The target was the 50S ribosomal protein L7ae-like protein of Clostridiaceae bacterium.

Target sequence: MLDALKRMDKVIGIKEARKAAEANRLESLIIANDADLRVVGQLKQLCEQQGVPVHRADSMKQLGRAAGIDVGASVVGILAEQKEN

Starting antibody Fv, numbered sequentially along the heavy (H:) and light (L:) chains: VH: DVQLQESGPGLVKPSQSLSLTCSVTGYSISSSSRWSWIRQFPGNKLEWMGYISSSGSTEFNPSLKSRFSITRDTSKNQFFLKLNSVTTEDTATYYCTRLGGKRRMFMFWGQGTSVTVSS VL: DIQLTQTTSSLSASLGDRVTISCRASQDIIGFLNWYQQKPDGTVKLLIYYASYLQSGVPSRFTASGSGRDYSLAISNLEQEDIATYFCQQFISDPWTFGGGTKLEIK

Backbone model:
């Protein structure tokens, strides 16, 4: 399990990831391989349309643990760095 | 288009400090992105040294610890490396780079400047 | 630190061939991997970002794939301009690290 995601600016879950994607704040999306595509499919399509890379993690359990939570996660969105400029 | 160009001395004596300049054209270093130094040792090994963000925050490779710093002069659109207490093991080609704005990749590279540390 | 291993340090091929360059990470990096091309004159450019996405201006004969710990870069229909050293680089964990490089020569 790669703990480096715990230190990244991120959002967890479909609702927060969709908000970030719609605000053009998403750098990449990670989808668990065992996530239900009916649930994550619209978000995946939105990210692909925006040119946001979409990656797969082995399972919701692995992804949740990598993101630093005790439950599974179907998606994690990595946020682009925001600057004050 | 964004261009980066390294400049500085090609030869530095052991125990002295190495100072290099990266001059950036086509993009303001204070607008966005991270601005980085990467070096390539003889034998081709590449090492990320650190970056300075558009707001001036820095992150460094732990292997360099307190020997290394990055500063900038936004009025000249330049950023700088300083590496203290050099040894022959610091002999390398030094590149300055720009990370992509929203992405963590070395999108633009300077042409590199060769630095030899020798008595 | 995450080590990236490119087990083939150099390879030789003919014009028109297809070659594949491998990169293996010491741990799962979930596709947070880039590929760079360094020409003999020392100039470097980004080829592939996030494991499989082709950078603008890079010929489509470059492709890449991978997941987990195992990644590859493929070059089809080799041309003379492809003489270079190819590096993988991970960006999931600080410090960001590079593979040792694979030098491609064309006979």
């Amino acid at each position: 399990m790669l703990d480096a995601l715990k230190r990244m600016d991120k959002v967890i879950g479909i609702k927060e990831a969709r908000k970030a994607a719609e605000a053009n704040r998403l750098e990449s999306l990670i989808i668990a391989n065992d996530a239900d595509l009916r649930v994550v499919g619209q978000l995946k399509q939105l990210c692909e349309q925006q040119g946001v890379p979409v990656h797969r993690a082995d399972s919701m359990k692995q992804l949740g643990r990598a993101a630093g939570i005790d439950v599974g996660a179907s998606v994690v969105g990595i946020l682009a760095e925001q600057k004050e400029n | 288009d964004v261009q980066l160009q390294e400049s500085g001395p090609g030869l530095v004596k052991p125990s002295q400090s190495l100072s290099l300049t990266c001059s950036v054209t086509g993009y303001s270093i204070s607008s966005s992105s991270r601005w980085s130094w990467i070096r390539q040792f003889p034998g081709n090994k590449l090492e990320w040294m650190g970056y300075i963000s558009s707001s001036g925050s820095t992150e460094f490779n732990p292997s360099l610890k307190s020997r290394f710093s990055i500063t900038r002069d936004t009025s000249k659109n330049q950023f700088f490396l300083k590496l203290n207490s050099v040894t022959t093991e610091d002999t390398a080609t030094y590149y300055c780079t720009r990370l992509g704005g929203k992405r963590r990749m070395f999108m633009f590279w300077g042409q590199g400047t060769s630095v030899t540390v020798s008595s | 630190d995450i080590q990236l291993t490119q087990t083939t340090s150099s390879l030789s091929a003919s014009l028109g061939d297809r070659v594949t360059i491998s990169c293996r990470a010491s741990q799962d990096i979930i596709g947070f991997l880039n590929w760079y091309q360094q020409k003999p004159d020392g100039t470097v450019k980004l080829l592939i970002y996030y494991a499989s996405y082709l950078q603008s201006g890079v010929p489509s004969r470059f492709t890449a794939s991978g997941s987990g710990r195992d990644y590859s870069l493929a070059i089809s229909n080799l041309e003379q301009e492809d003489i270079a050293t190819y590096f993988c680089q991970q960006f999931i964990s600080d410090p960001w690290t590079f593979g040792g490089g694979t030098k491609l020569e064309i006979k």

No experiment stands behind these structures or binding outcomes; all were computed.

The L:Gly31Phe variant of the binder was predicted to gain a great deal of affinity. The starting design could not be placed reliably on the target, whereas the new CDR-L1 phenylalanine rested against target His55, on a strand. A ring where there had been no side chain plausibly gave the loop a foothold. This variant became the parent sequence, the basis for further replacements.

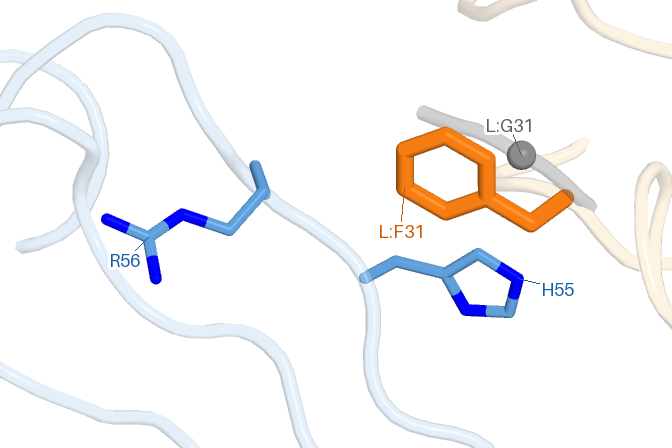
L:Gly31Phe beside target His55 and Arg56, with the old residue in gray, the new in orange and the target in blue. The close-ups each come from a single predicted structure, whose polar contacts are dashed; the description keeps to bonds found in a majority of the models.

Variant H:Ser57Lys with H:Arg103Asn, predicted outcome: likely tighter than the parent sequence. Position 57 in CDR-H2 only grazed target Glu84 with either residue. In CDR-H3, the arginine's hydrogen bond to the target Gly51 backbone disappeared, and asparagine found no lasting partner. L:Asp28 gained packing on target Ala4, but contacts with target Glu81 were lost, so the gain had no obvious structural explanation. Both replacements were kept.

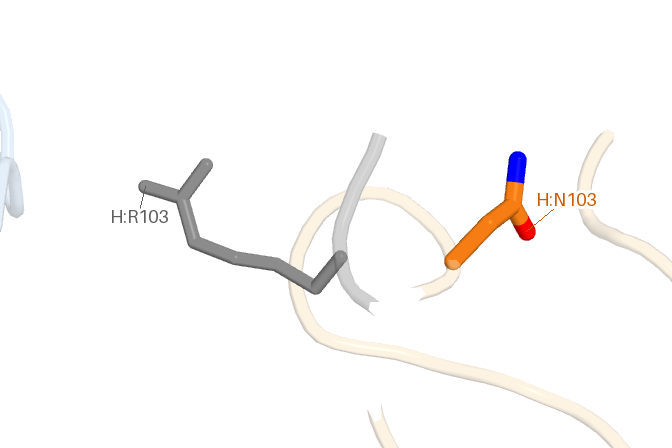
H:Arg103Asn, with the earlier binder laid onto the new pose and no target residue near enough to draw.

The binder was changed by H:Asn103Arg, and predicted binding was impaired. Arginine recovered its hydrogen bond to the target Gly51 backbone, and H:Lys102 formed one to target Asn24. The added bonds did not account for the loss, but this isolated reversal suggested that asparagine had contributed to the preceding gain. H:Asn103 stayed.

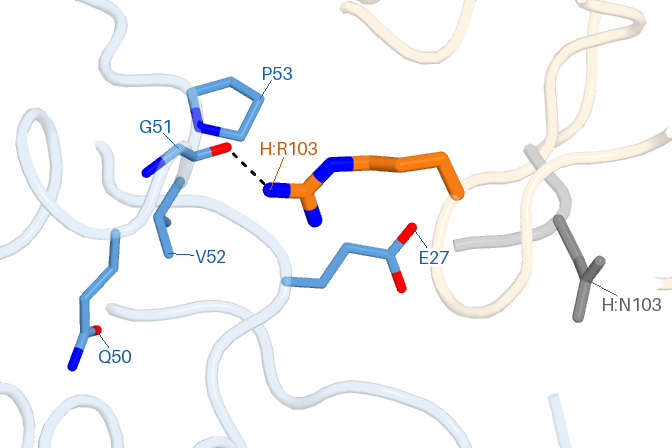
H:Asn103Arg near target Glu27, Gln50, Gly51, Val52 and Pro53.

The variant combining H:Asn103Arg and L:Phe31Gly lost much of its predicted affinity. Arginine again reached the target Gly51 backbone, while glycine scarcely met target His55, where the ring had packed. The pose moved: H:Arg34 gained a salt bridge to target Glu81, but L:Asp28 left target Leu2 and Asp3. The loss exceeded that from arginine alone, suggesting that the ring mattered in this background. Neither replacement was kept.

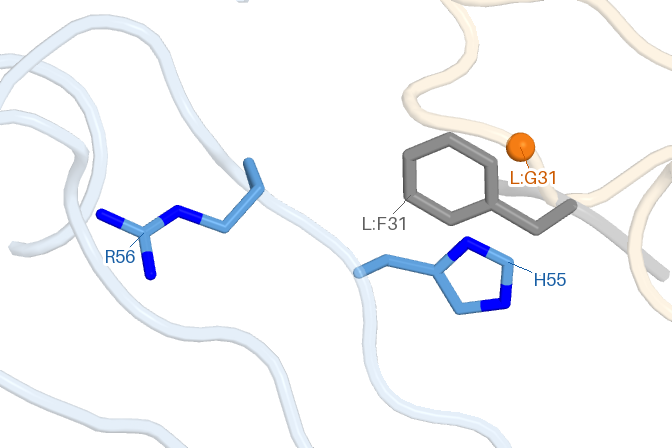
L:Phe31Gly beside target His55 and Arg56.

Variant H:Leu99Arg with L:Ile30Phe, predicted outcome: likely stronger binding than the parent sequence. In CDR-H3, a leucine without a stable contact gave way to an arginine paired with target Glu81. In CDR-L1, isoleucine had lain against target Leu2, Ala4, Leu5 and Met8; phenylalanine reached Leu5, Ile30, Gln62, Leu63 and Ala66, a largely hydrophobic patch. The binder repositioned, and H:Arg34 also bridged to target Glu81. Charge pairing and nonpolar packing could each have helped, and both replacements entered the parent sequence.

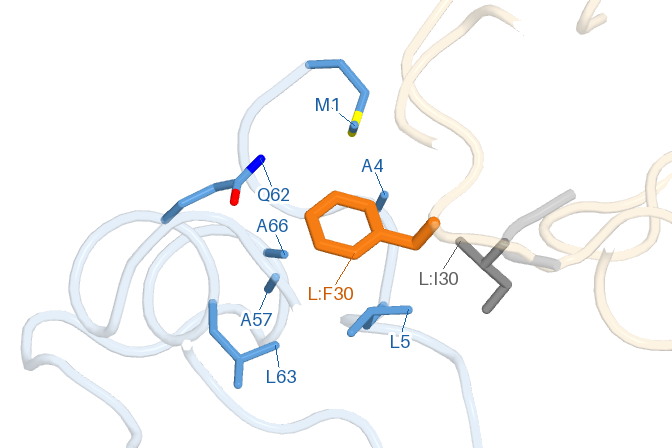
L:Ile30Phe among target Met1, Ala4, Leu5, Gln62, Leu63 and Ala66.

The binder received H:Ser53Arg and H:Arg99His, and a severe impairment of predicted binding followed. In CDR-H2, arginine added a salt bridge to the serine's packing on target Glu84. Histidine, shorter and mostly uncharged, lost the bridge to target Glu81, and H:Arg104 came away from target Met8. The new charge pair may have been a poor trade for the old, although the two effects were not separated. The parent sequence was retained.

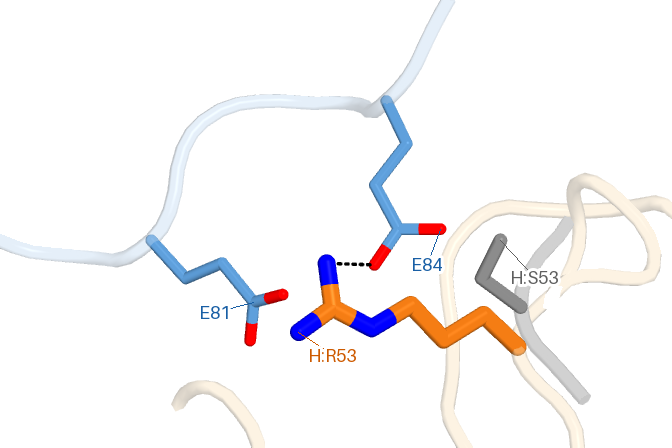
H:Ser53Arg with target Glu81 and Glu84.

The H:Ser54Thr and L:Ile92Gly variant was predicted to lose affinity. The slight CDR-H2 contact merely moved from target Glu84 to Lys83. In CDR-L3, isoleucine had packed on target Ala4, whereas glycine only skimmed that helix, and L:Phe31 lost contact with target Arg56. Removing the hydrophobic side chain was a plausible cause, though threonine could not be excluded. Both were discarded.

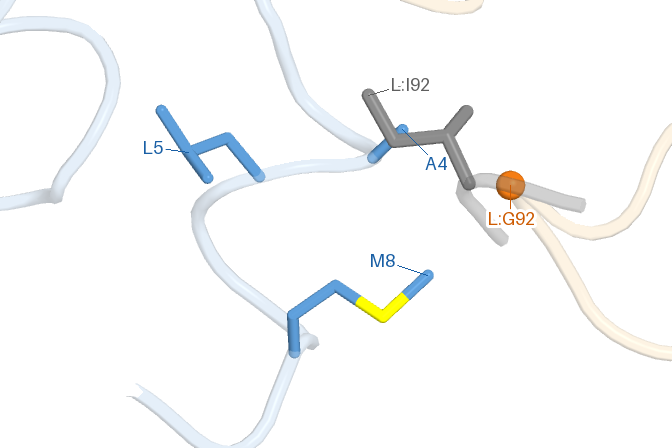
L:Ile92Gly near target Ala4, Leu5 and Met8.

Variant H:Ser54Lys with L:Phe32Met, predicted outcome: likely tighter than the parent sequence. Where serine had hardly reached target Glu84, lysine packed against it and hydrogen-bonded to its backbone. The CDR-L1 methionine kept the phenylalanine's partners, target Leu5, Met8 and Ile78, and H:Asn103 settled against target Glu27. Either the longer reach of lysine or the flexibility of methionine in a hydrophobic site might have helped. Both were carried forward.

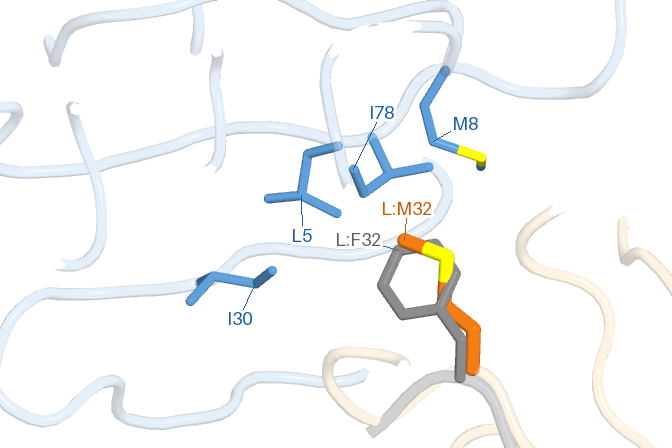
L:Phe32Met among target Leu5, Met8, Ile30 and Ile78.

The binder was changed by H:Gly100His and L:Phe91Gln, which greatly impaired predicted binding. The CDR-H3 glycine had been marginally in contact with target Glu81, and histidine held no contact. The CDR-L3 position traded a faint touch on target Met8 for one on Glu27. L:Phe30 also lost packing on target Ala4 and Gln62, hinting at an indirect effect on loop shape. The parent sequence stood.

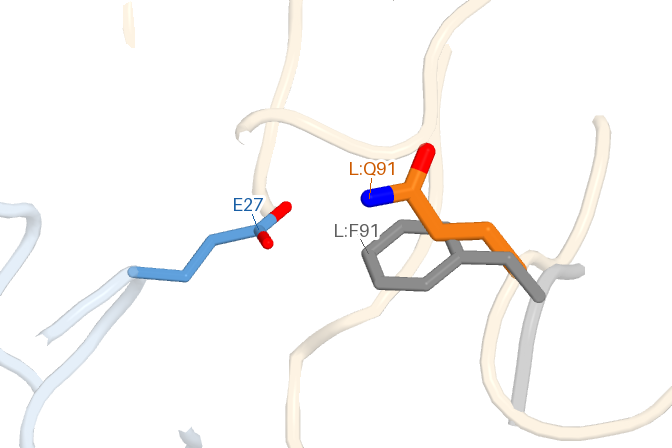
L:Phe91Gln near target Glu27.

The L:Phe30Arg variant suffered a large loss of predicted affinity. Phenylalanine had packed on target Ala4, Leu5, Gln62 and Ala66; with arginine, no reliable binding arrangement emerged. Both isoleucine and phenylalanine had been accommodated here, so a charged group probably did not suit this mostly nonpolar surface between helices. L:Phe30 was retained.

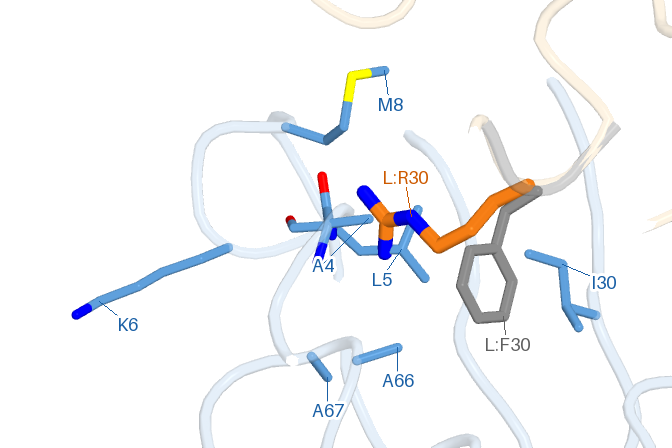
L:Phe30Arg laid onto the parent's pose, near target Ala4, Leu5, Met8, Ile30 and Ala66.

Variant H:Arg104Asp, predicted outcome: likely far weaker than the parent sequence. This CDR-H3 arginine had packed on target Met8, Glu27 and Glu81, formed a salt bridge and a backbone hydrogen bond with Glu27, and bonded to the Leu79 backbone. Aspartate only brushed target Glu27 and Ala80, and the bridge from H:Arg99 to target Glu81 also broke. A short, negative side chain appeared ill suited to a site flanked by glutamates. It was not adopted.

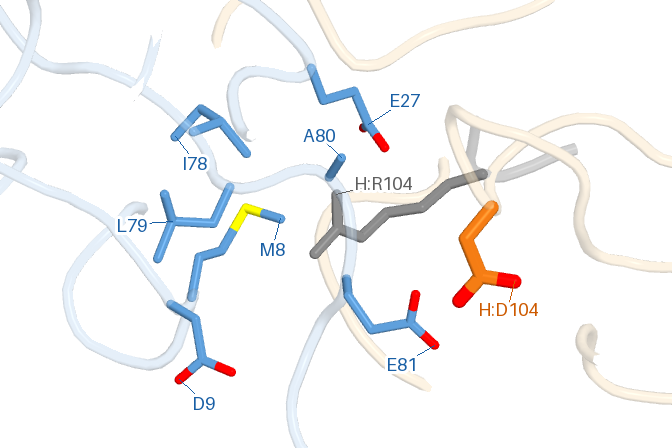
H:Arg104Asp among target Met8, Asp9, Glu27, Leu79, Ala80 and Glu81.

The binder was changed by H:Lys57Ser, with no net effect on predicted binding. Both residues lay at the edge of contact with target Glu84. H:Ser53 gained packing on that glutamate, while H:Arg34 lost packing on target Glu81. Position 57 seemed peripheral, consistent with asparagine having supplied the earlier paired gain. Lysine remained in the parent sequence.

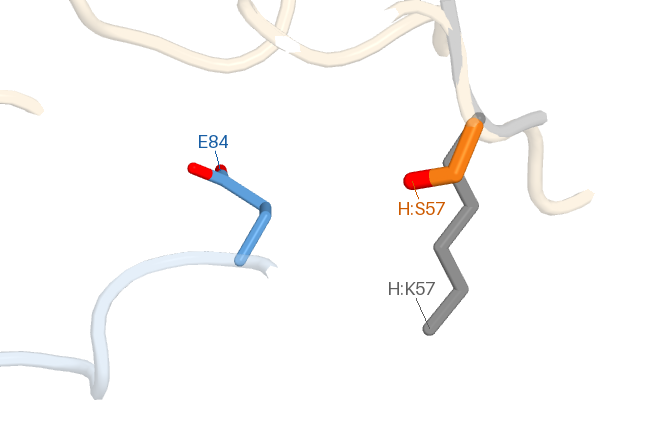
H:Lys57Ser near target Glu84.

The H:Lys54Ser and L:Phe31Gly variant roughly kept its predicted affinity. Serine gave up the lysine's packing and backbone hydrogen bond at target Glu84, and glycine gave up the ring's packing on target His55 and Arg56. L:Gln27 gained a bond to the target Met1 backbone, and L:Phe30 reached target Ile30. The ring that had mattered early now appeared dispensable, perhaps because the intervening replacements held the pose. The parent sequence was unchanged.

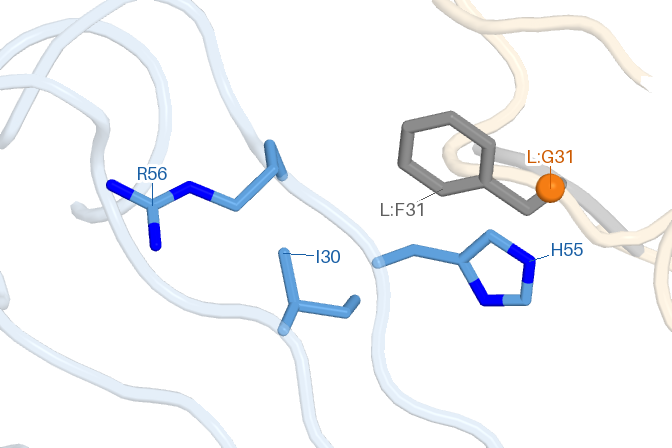
L:Phe31Gly with target Ile30, His55 and Arg56.

Variant L:Tyr53Lys, predicted outcome: likely looser than the parent sequence. The CDR-L2 tyrosine had lain across target Pro53 and His55 and hydrogen-bonded to the Val54 backbone. Lysine still met Pro53 but turned to Gly51, packing there and bonding to its backbone. H:Arg104 also lost its backbone bond to target Glu27. A flexible chain seemingly could not replace the flat ring along this strand, and tyrosine was kept.

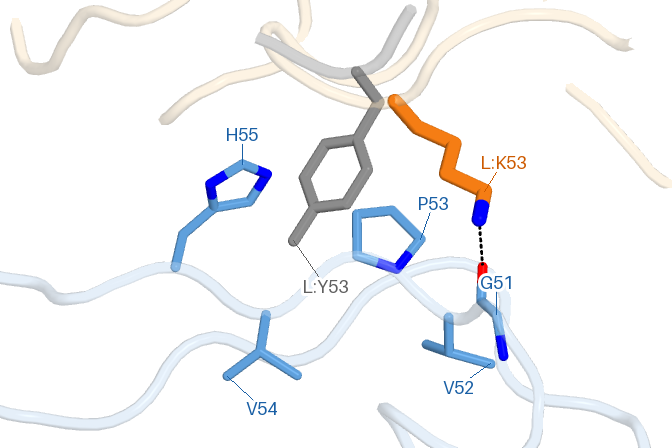
L:Tyr53Lys along target Gly51 to His55.

The binder was changed by L:Tyr53Asp, and what followed was weaker predicted binding. Of the tyrosine's target partners, aspartate retained only Pro53, and the backbone bond from H:Arg104 to target Glu27 was again lost. Since both charges fared worse, the missing ring and its hydrogen bond were a likelier explanation than the sign of the charge. L:Tyr53 stayed.

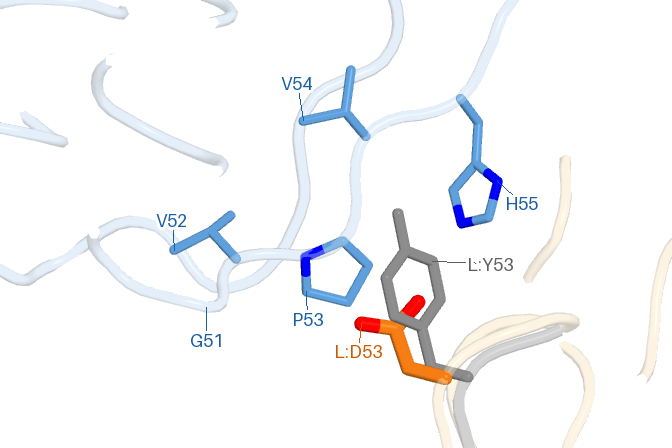
L:Tyr53Asp along target Gly51 to His55.

The H:Arg34Ser and L:Tyr50Val variant was predicted to hold about the same affinity. In CDR-H1, serine lost the salt bridge to target Glu81 and only grazed Gln82. In CDR-L2, valine kept the packing on target Pro53 and the backbone bond to His55, but lost the tyrosine's contacts with Glu27 and Ser28. New bonds from H:Lys102 and H:Asn103 to the backbone of target Leu26 and Glu27 may have compensated. Neither replacement was carried forward.

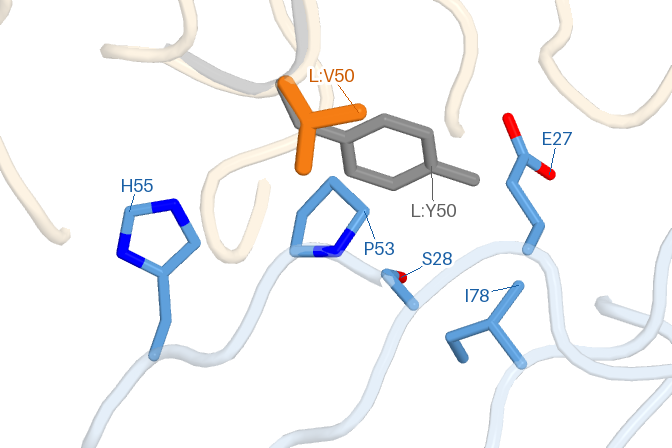
L:Tyr50Val near target Glu27, Ser28, Pro53, His55 and Ile78.

Variant L:Tyr50Glu with L:Phe91Gly, predicted outcome: likely weaker than the parent sequence. Glutamate still packed on target Pro53 and hydrogen-bonded to His55, but placed a negative charge near Glu27, formerly the tyrosine's partner. Position 91 remained barely in contact with target Met8, and L:Phe30 lost packing on target Ala4. Because valine had been tolerated at position 50, repulsion or the loss of L:Phe91 seemed likelier causes than the absent tyrosine ring. Both replacements were dropped.

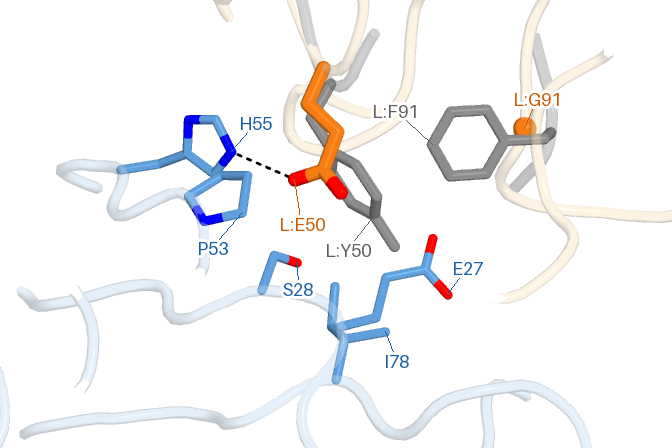
L:Tyr50Glu and L:Phe91Gly, shown with target Glu27, Ser28, Pro53, His55 and Ile78.

The binder was changed by L:Ile92Leu, leaving predicted binding essentially level. Leucine preserved the packing on target Ala4 and extended it to Met8, while H:Asn103 gained a backbone bond to target Glu27. Either branched hydrophobic side chain appeared adequate here, and isoleucine was retained.

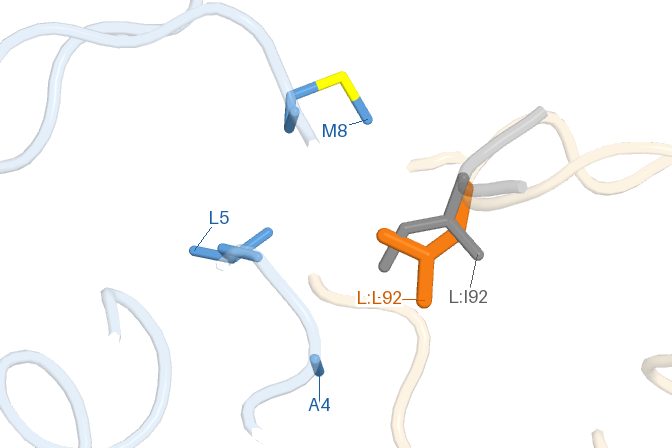
L:Ile92Leu beside target Ala4, Leu5 and Met8.

The best design overall carried H:Ser54Lys, H:Ser57Lys, H:Leu99Arg, H:Arg103Asn, L:Ile30Phe, L:Gly31Phe and L:Phe32Met. It had a confidently modelled interface and was predicted to bind far better than the starting design.

Final sequence: VH: DVQLQESGPGLVKPSQSLSLTCSVTGYSISSSSRWSWIRQFPGNKLEWMGYISKSGKTEFNPSLKSRFSITRDTSKNQFFLKLNSVTTEDTATYYCTRRGGKNRMFMFWGQGTSVTVSS VL: DIQLTQTTSSLSASLGDRVTISCRASQDIFFMLNWYQQKPDGTVKLLIYYASYLQSGVPSRFTASGSGRDYSLAISNLEQEDIATYFCQQFISDPWTFGGGTKLEIK

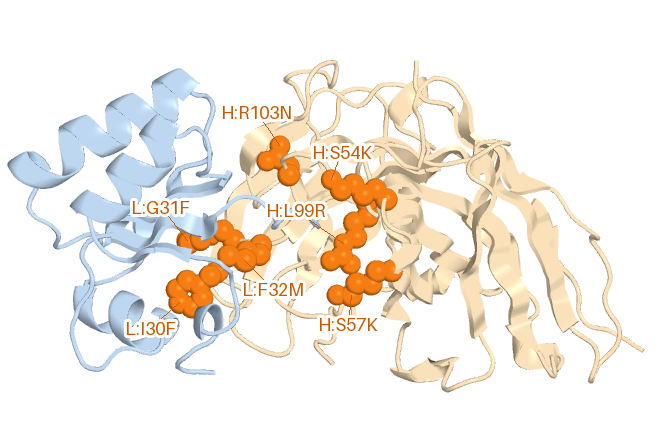
The whole final complex, with the target in pale blue, the binder in pale orange and side chains differing from the start as orange spheres.

The predictions favored hydrophobic side chains against the target's nonpolar face: L:Phe30 on Ala4, Leu5 and Ala66, L:Met32 on Leu5, Met8 and Ile78, and isoleucine or leucine at L:92 on Ala4. Along target Pro53 to His55, they favored a ring capable of hydrogen bonding, supplied by L:Tyr53. L:Phe31 helped establish the pose but later appeared less necessary.

At target Glu27 and Glu81, the predictions favored long, positive side chains, most clearly H:Arg104 and probably H:Arg99. Positive charge was not useful everywhere: asparagine was preferred to arginine at H:103, and lysine offered no advantage at H:57. The contacts of H:Arg34, H:Lys54 and L:Tyr50 could be given up in the pairs tested.

The changes to avoid, by these predictions, were arginine at L:30, either charge at L:53, and acidic residues facing target Glu27. Replacing H:Gly100 or L:Phe91 also called for caution despite their slight contacts, although those replacements were only tried in pairs.